# A helical minibinder against the endonuclease RuvC

An arginine on a loop of the target offered a binder both a positive charge to pair with and a long aliphatic stem to lean against. It belonged to RuvC, the crossover junction endodeoxyribonuclease, here from a Planctomycetota bacterium. The starting design was a 74-residue minibinder that approached it with two helices.

Target sequence: MSDSVRILGFDPGTRIAGYGIIDAAAGGELSVVSYGAIRLQPAGRKLPISRRLRNLYEALDEIVREHRPGALALEKIFHGRSFESVMKVGEARGIGLLVGSLHELEIEEYAATRVKKAVTGNGQASKSQVQAMMTRLLDFDEPPYPQDVTDALAIAFCYAQGLWSINLSKT

Starting binder sequence: HMTPAEKAKEMKFLKRLLKNPYGFDGDEVLELIDIFSDDEDPFENPAFQKEYAAIVEDHRKDVAQLKAQMKAVQ

Here is the predicted structure of the unmutated complex.
């Protein structure tokens, strides 16, 4: 009956994380279900990473319980980053993976260049080019803000494009 | 192809994107500083310097691409 998949895209961070939820139909139709920024600490305060990770978990768990996606899409973080960044951002990514596993979501991970290519046709696209294309593809009047939201939506779109490619090959 | 009205609308959209810089709006730099907060002098750390330089370069590319798009609309 339903050929649509609900996809949660997640862009991890230790201060701000982005999420985006889209419904993707086999015919290439997309609709936005929800999106937003998760602020892991209050403005003007510094929290230890462990408290920020707890806040992230609670926010993601609530989002998944409310919207009930079937899939989680994440971006790989190891493309050209320092050890320090991999460690700390990796901890936040781990929270996303844990939530996805606890809710039995289908989980896929993508290189940043693959996400950019899926959205714009160019793996070297600028951030503004990705945001402009996502704004048009999802029929927003204005670009979503902050950038973490656009990135999360782009990751979810990359998953959807993979589904359309697989469906074509089954015929 | 584009009518004058369509060009004006596209130009307004591109100018809006230019006002909201994404790679250098403070959040990426603040996160990088936070990531290296255990370092006594992160600005002298080669790993910090490399990531900061990447943020700056991404910003330059982004601005250049937006300006090129605006020129093509004109």
């Amino acid at each position: 009956m339903s050929d649509s998949v609900r996809i949660l895209g997640f862009d991890p961070g230790t201060r701000i994380a982005g999420y985006g939820i889209i419904d993707a139909a086999a015919g290439g139709e997309l609709s936005v279900v929800s999106y937003g920024a998760i602020r892991l600490q209050p403005a003007g305060r510094k929290l230890p990473i462990s408290r920020r990770l707890r806040n992230l978990y609670e926010a993601l768990d609530e989002i998944v319980r409310e919207h009930r996606p079937g899939a989680l899409a994440l971006e790989k973080i190891f493309h050209g980053r320092s050890f320090e960044s991999v460690m700390k951002v990796g901890e936040a990514r781990g929270i996303g993976l844990l939530v996805g596993s606890l809710h039995e979501l289908e989980i896929e991970e993508y290189a940043a260049t693959r996400v950019k290519k899926a959205v714009t046709g160019n793996g070297q696209a600028s951030k503004s080019q990705v945001q402009a294309m996502m704004t048009r593809l999802l029929d927003f009047d204005e670009p979503p803000y902050p950038q973490d939201v656009t990135d999360a939506l782009a990751i979810a779109f990359c998953y959807a494009q993979g589904l359309w490619s697989i469906n074509l090959s089954k015929t | 192809h584009m009518t004058p009205a369509e060009k004006a609308k596209e130009m307004k959209f591109l100018k809006r994107l230019l006002k909201n810089p994404y790679g250098f709006d403070g959040d990426e730099v603040l996160e990088l500083i936070d990531i290296f907060s255990d370092d006594e002098d992160p600005f002298e750390n080669p790993a910090f310097q490399k990531e900061y330089a990447a943020i700056v370069e991404d910003h330059r590319k982004d601005v250049a691409q937006l300006k090129a798009q605006m020129k093509a609309v004109q």

All structures and changes in binding were computed, and none was checked by measurement. Each mutant was made from, and compared with, the best design up to that point, called the parent.

## The first helix and the arginine loop

The first mutant combined P21→A with D27→E. Binder P21 had no steady target contact, while D27 formed a salt bridge with that arginine, target R15, and lay near the like charge of target D148. The mutant looked like a large improvement in predicted binding and became the parent. A21 grazed target S128 and E27 only brushed R15. Nearby, binder N20 gained a hydrogen bond to target Q131 and contact with Y145, while binder Y22 let go of target K127 and Q147. Removing a helical proline, which lacks a backbone NH, may have let this segment settle differently.

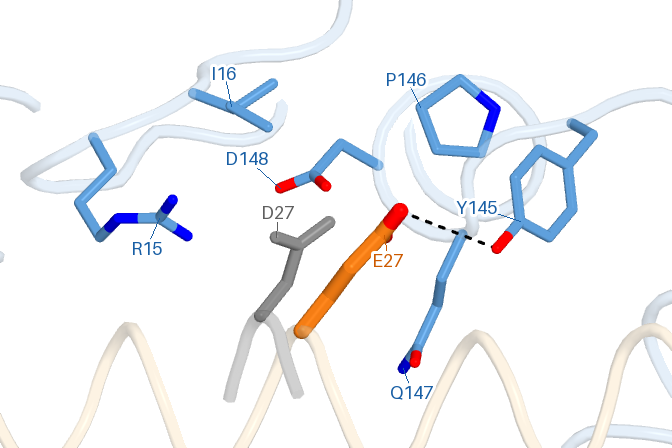
D27→E near target R15, Y145 and D148, with the old side chain gray, the new one orange and target residues blue. In every panel, a dashed line is a polar contact in that particular model; some don't hold up in repeat predictions, and the text doesn't count them.

E27→D then reversed the swap at the glutamate that brushed target R15. Placed in the parent, it left predicted binding about where it was, and E27 stayed. The aspartate made only glancing contact with target R15, Y145 and P146. Since either acid served, the earlier gain was attributable to P21→A.

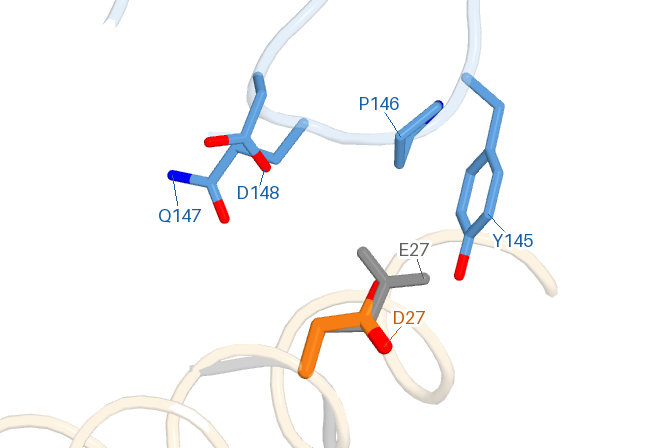
E27→D beside target Y145, P146, Q147 and D148.

E27→L was paired with L30→E, altering the same glutamate and a leucine that rested against target R15. Modeling suggested that the binder lost much of its affinity, and the parent was kept. No reliable bound arrangement emerged. Exchanging charged and nonpolar positions may have spoiled the fit around the arginine, but neither swap could be blamed alone.

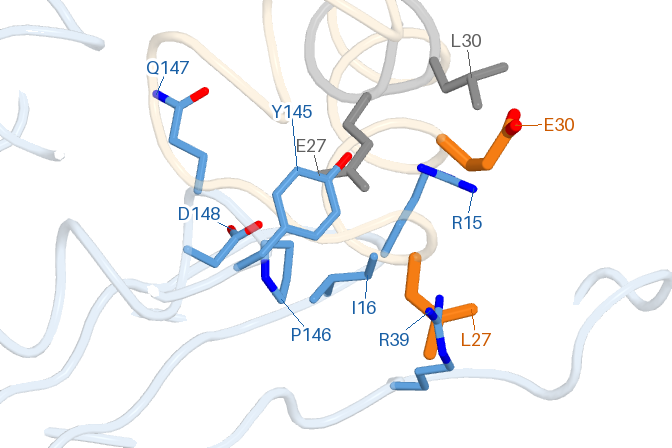
E27→L and L30→E, overlaid on the parent's pose, near target R15, Y145 and D148.

E27→D returned alongside E28→Q. Binder E27 lightly touched target R15, and E28 formed a salt bridge with target K127. With both swaps, affinity was expected to rise, and this mutant became the parent. D27 made the same light contacts as before, Q28 lay against K127 without the charge pair, and binder E31 lost contact with target G13. Because E27→D alone had been neutral, E28→Q probably supplied the gain. One possible reason was reduced repulsion within an acidic stretch of the binder.

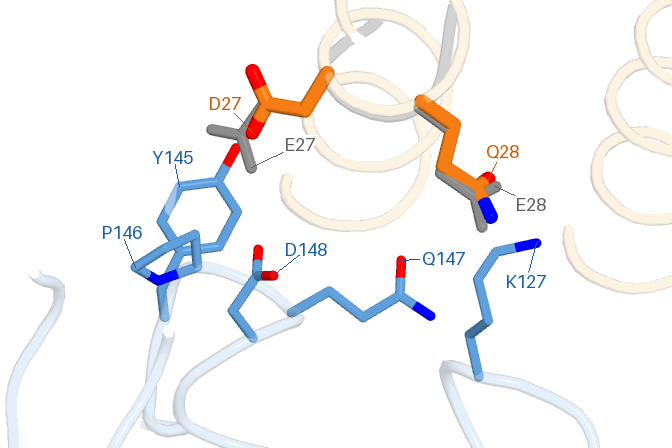
E27→D and E28→Q near target K127, Y145 and D148.

The next mutant carried D27→Y and I35→W. Binder D27 skimmed target R15, Y145 and P146, whereas I35 nestled against target E84, S85 and K88. This variant was predicted to bind far less avidly than the parent and was dropped. It could not be placed on the target with confidence. Tryptophan may have been too large for the isoleucine's niche, although the tyrosine could also have interfered.

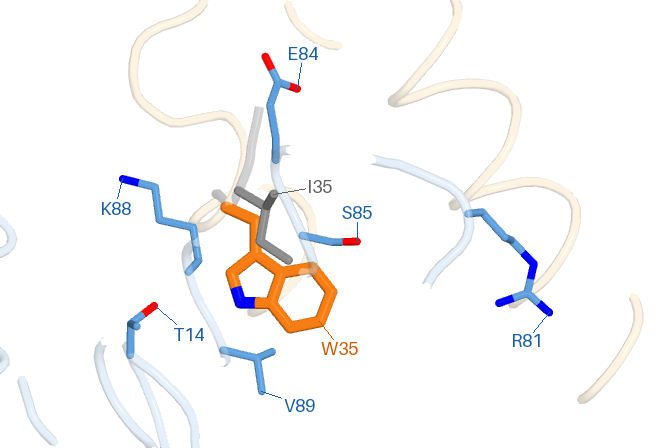
I35→W among target T14, E84, S85 and K88.

## Around the proline-bearing loop

R16→E was tested with L30→F. Binder R16 formed a salt bridge with target E142 and leaned on P143, and L30 lay along target R15. Together the swaps disfavored binding in the model and were not kept. E16 still reached P143 but now set a negative charge beside E142. F30 preserved the contact with R15, and binder E31 gained contacts with target G13, T14 and R15. Charge repulsion was the likelier cause, though it was not isolated.

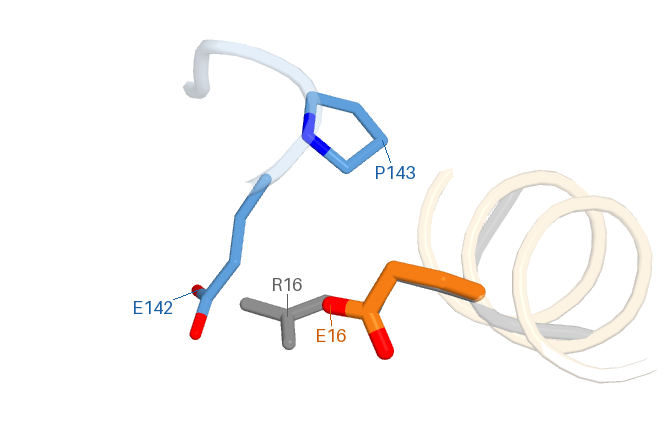
R16→E beside target E142 and P143.

F24→S replaced a binder phenylalanine that lay against target K127, Q131, Y145, P146 and Q147. In the prediction this looked like an improvement, and it became the parent. S24 only grazed K127, Y145 and Q147, while binder I35 gained contact with target T14. The ring may have been propping the helix away from a better seat, but the contacts alone did not explain the gain.

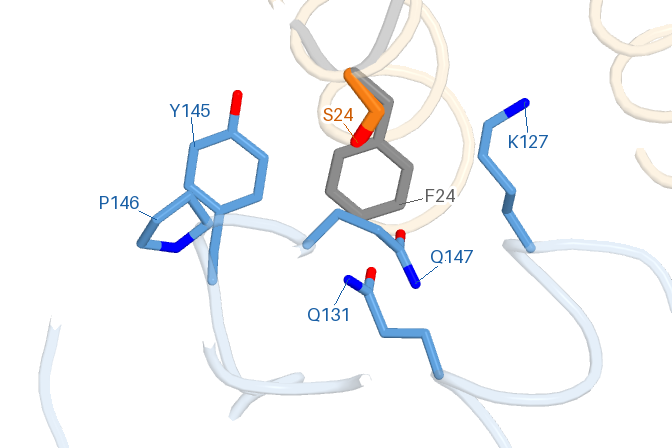
F24→S near target K127, Q131, Y145, P146 and Q147.

A21→L and A47→L enlarged binder alanines that lightly touched target S128 and target S82 and E84, respectively. Introduced into the parent, they shifted predicted binding sharply for the worse and were discarded. Both leucines made only marginal contacts, L21 with target K127, S128 and Q147, and L47 with S82. New hydrogen bonds appeared elsewhere, but binder D34 lost its hydrogen bond to target T14 and its packing against R15, and binder I35 left T14. Added bulk at either position may have displaced the binder.

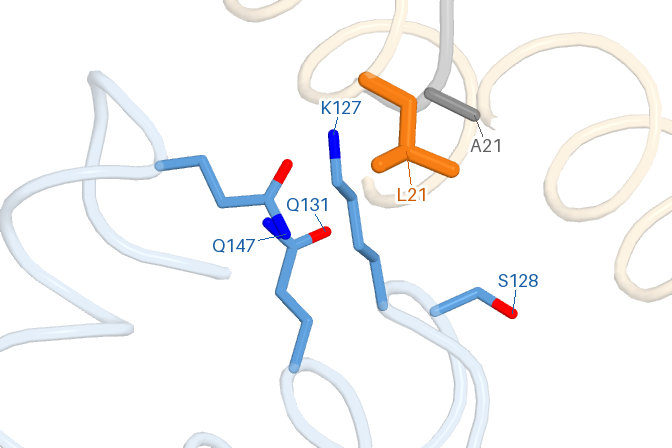
A21→L near target K127, S128, Q131 and Q147.

## The second helix and positions outside the contact surface

E51→R reversed the charge of a binder glutamate that formed a salt bridge with target R81 and hydrogen bonds with S82 and S85. Modeling indicated a large loss of affinity, so E51 was retained. The mutant had no dependable binding mode. An arginine would presumably repel R81 and could not replace the carboxylate as an acceptor for the serine hydroxyls.

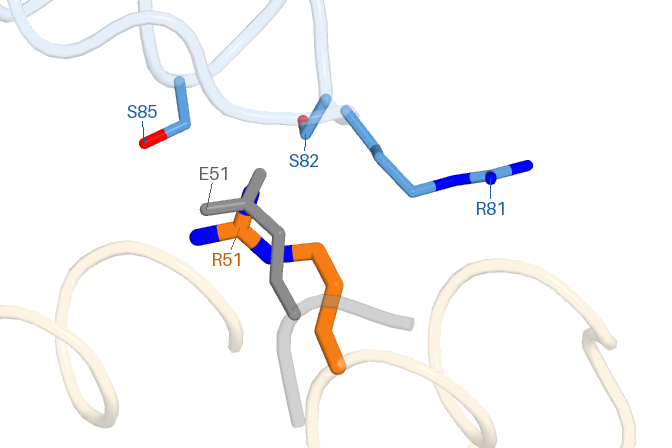
E51→R facing target R81, S82 and S85.

I33→K changed a first-helix residue with no steady target contact. With lysine there, affinity was expected to fall steeply, and the parent stood. No convincing complex was obtained, and no direct contact of I33 accounted for this. The isoleucine may have supported the binder's own fold, next to the interface residues D34 and I35.

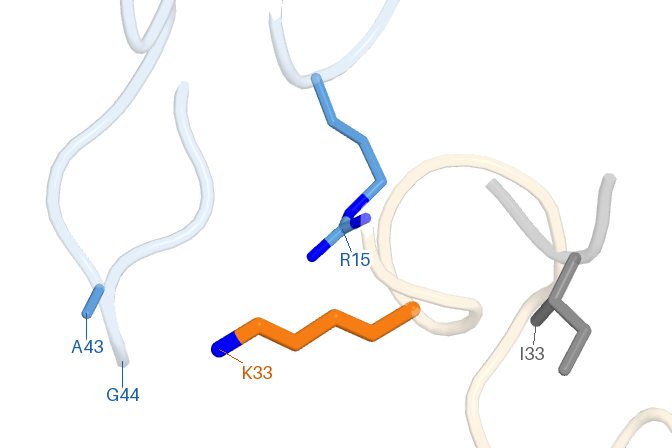
I33→K, overlaid on the parent's pose, near target R15, A43 and G44.

I33→K was then combined with D41→N, in a binder loop; neither original residue touched the target consistently. This variant was predicted to bind much less avidly than the parent and was set aside. Its placement was again uncertain. I33→K sufficed to explain the result, and the asparagine offered no evident rescue.

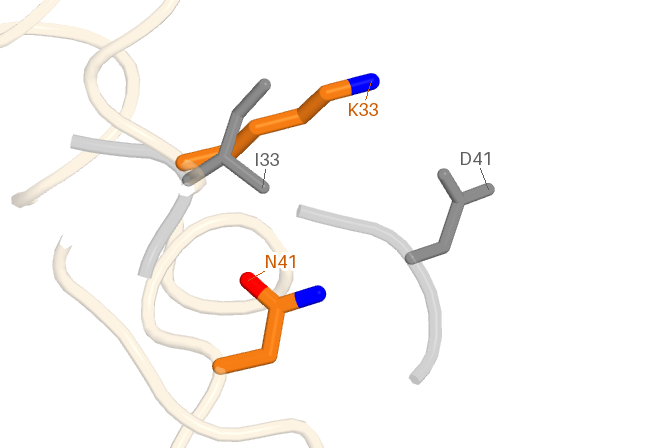
I33→K and D41→N, with no target residue close enough to be drawn.

L66→T altered a second-helix leucine that sat against target S128. The swap strongly disfavored modeled binding and was not carried forward. T66 scarcely reached the serine. Threonine is shorter, more polar and less suited to helices, so it may have weakened both the contact and the helix presenting it.

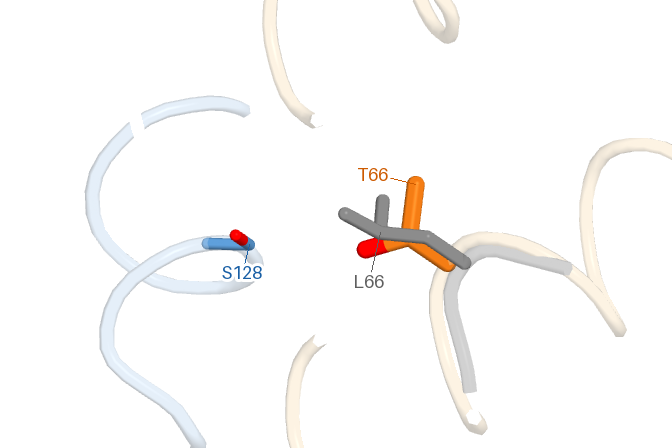
L66→T beside target S128.

Another mutant joined I33→K to Q49→R, again at binder positions without steady target contacts. It looked like a large step backward in the prediction, leaving the parent in place. Once more, no trustworthy pose was found. The lysine remained the likely cause, so little could be learned about R49.

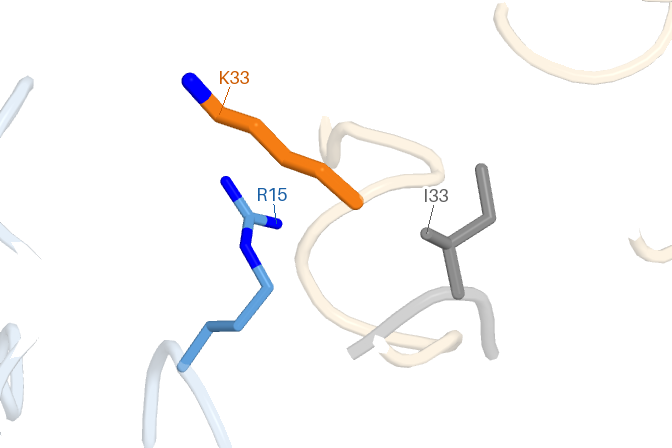
I33→K, overlaid on the parent's pose, near target R15.

## Amides facing the target's glutamines

N20→S shortened a binder asparagine that hydrogen-bonded to target Q131 and lay against both Q131 and Y145. In the parent, this shifted predicted binding unfavorably, and N20 was kept. Serine preserved the hydrogen bond but lost the packing, and binder E31 lost its bond to the backbone of target T14. The asparagine apparently mattered for filling space as well as for its polarity.

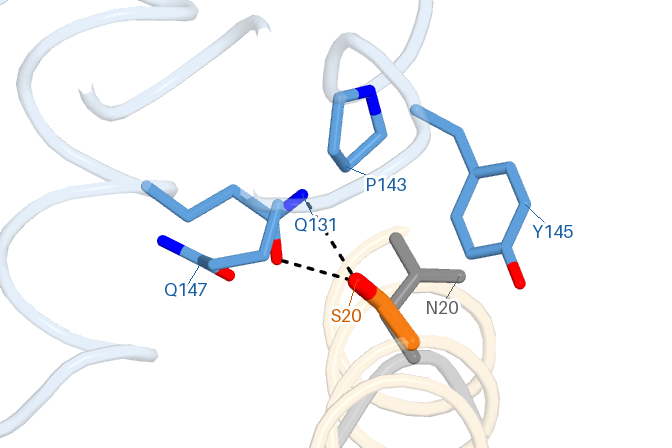
N20→S near target Q131, P143 and Y145.

Q65→M replaced a binder glutamine that hydrogen-bonded to target S126 and Q129 and rested against the latter. Modeling suggested that the binder retained about the same affinity, and the parent was unchanged. Methionine kept the packing against Q129 without the hydrogen bonds, implying that those bonds added little or were offset by nonpolar contact.

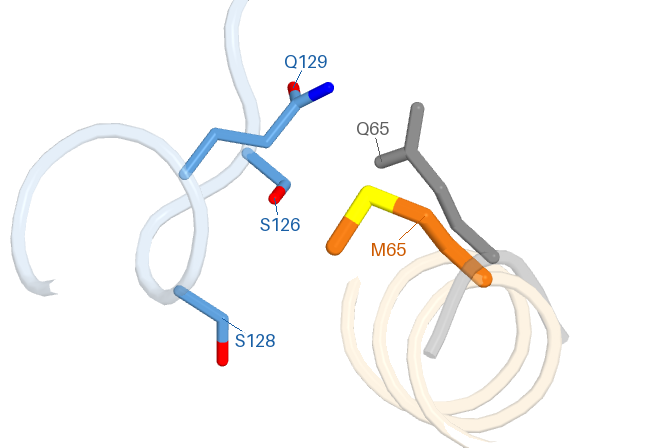
Q65→M near target S126, S128 and Q129.

## The interface as a whole

The best design was the F24→S mutant, which differed from the start by P21→A, F24→S and E28→Q. It was predicted to bind far better than the starting design, with a confidently modeled interface.

Final binder sequence: HMTPAEKAKEMKFLKRLLKNAYGSDGDQVLELIDIFSDDEDPFENPAFQKEYAAIVEDHRKDVAQLKAQMKAVQ

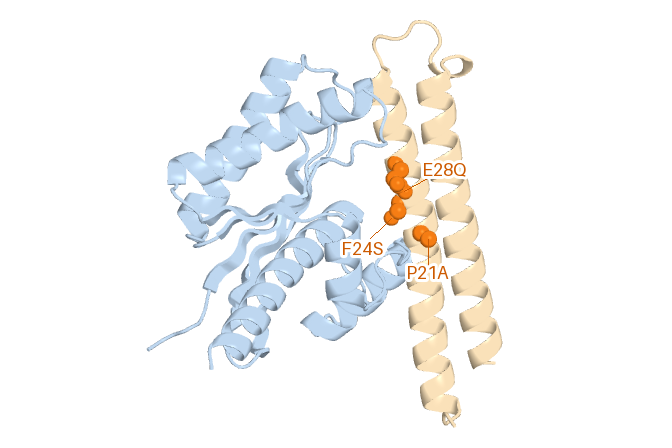
The final complex, with the target pale blue, the binder pale orange and side chains that differ from the start as orange spheres.

The predictions favored complementary charges at the polar patches. The clearest case was an acid at binder position 51, facing target R81, S82 and S85. A basic residue at 16, opposite target E142, had less direct support. Binder E10, D34 and D38 paired with target R136, R52 and K88, respectively, but were never varied.

Nonpolar contact came from binder F13 and L17 against target A132 and P143, L30 along target R15, I35 against target T14 and the helix bearing K88, and L66 on target S128. Asparagine suited position 20 better than serine, and binder D62, though untested, hydrogen-bonded to target S126 and S128. The models preferred small residues at 21 and 24 and neutral glutamine at 28, while accepting either acid at 27 and either glutamine or methionine at 65.

The predictions argued against proline at 21, lysine at 33, arginine at 51 and threonine at 66. Added bulk at 21 and 47, or at 27 and 35, was also disfavored, although those swaps were tested only in pairs.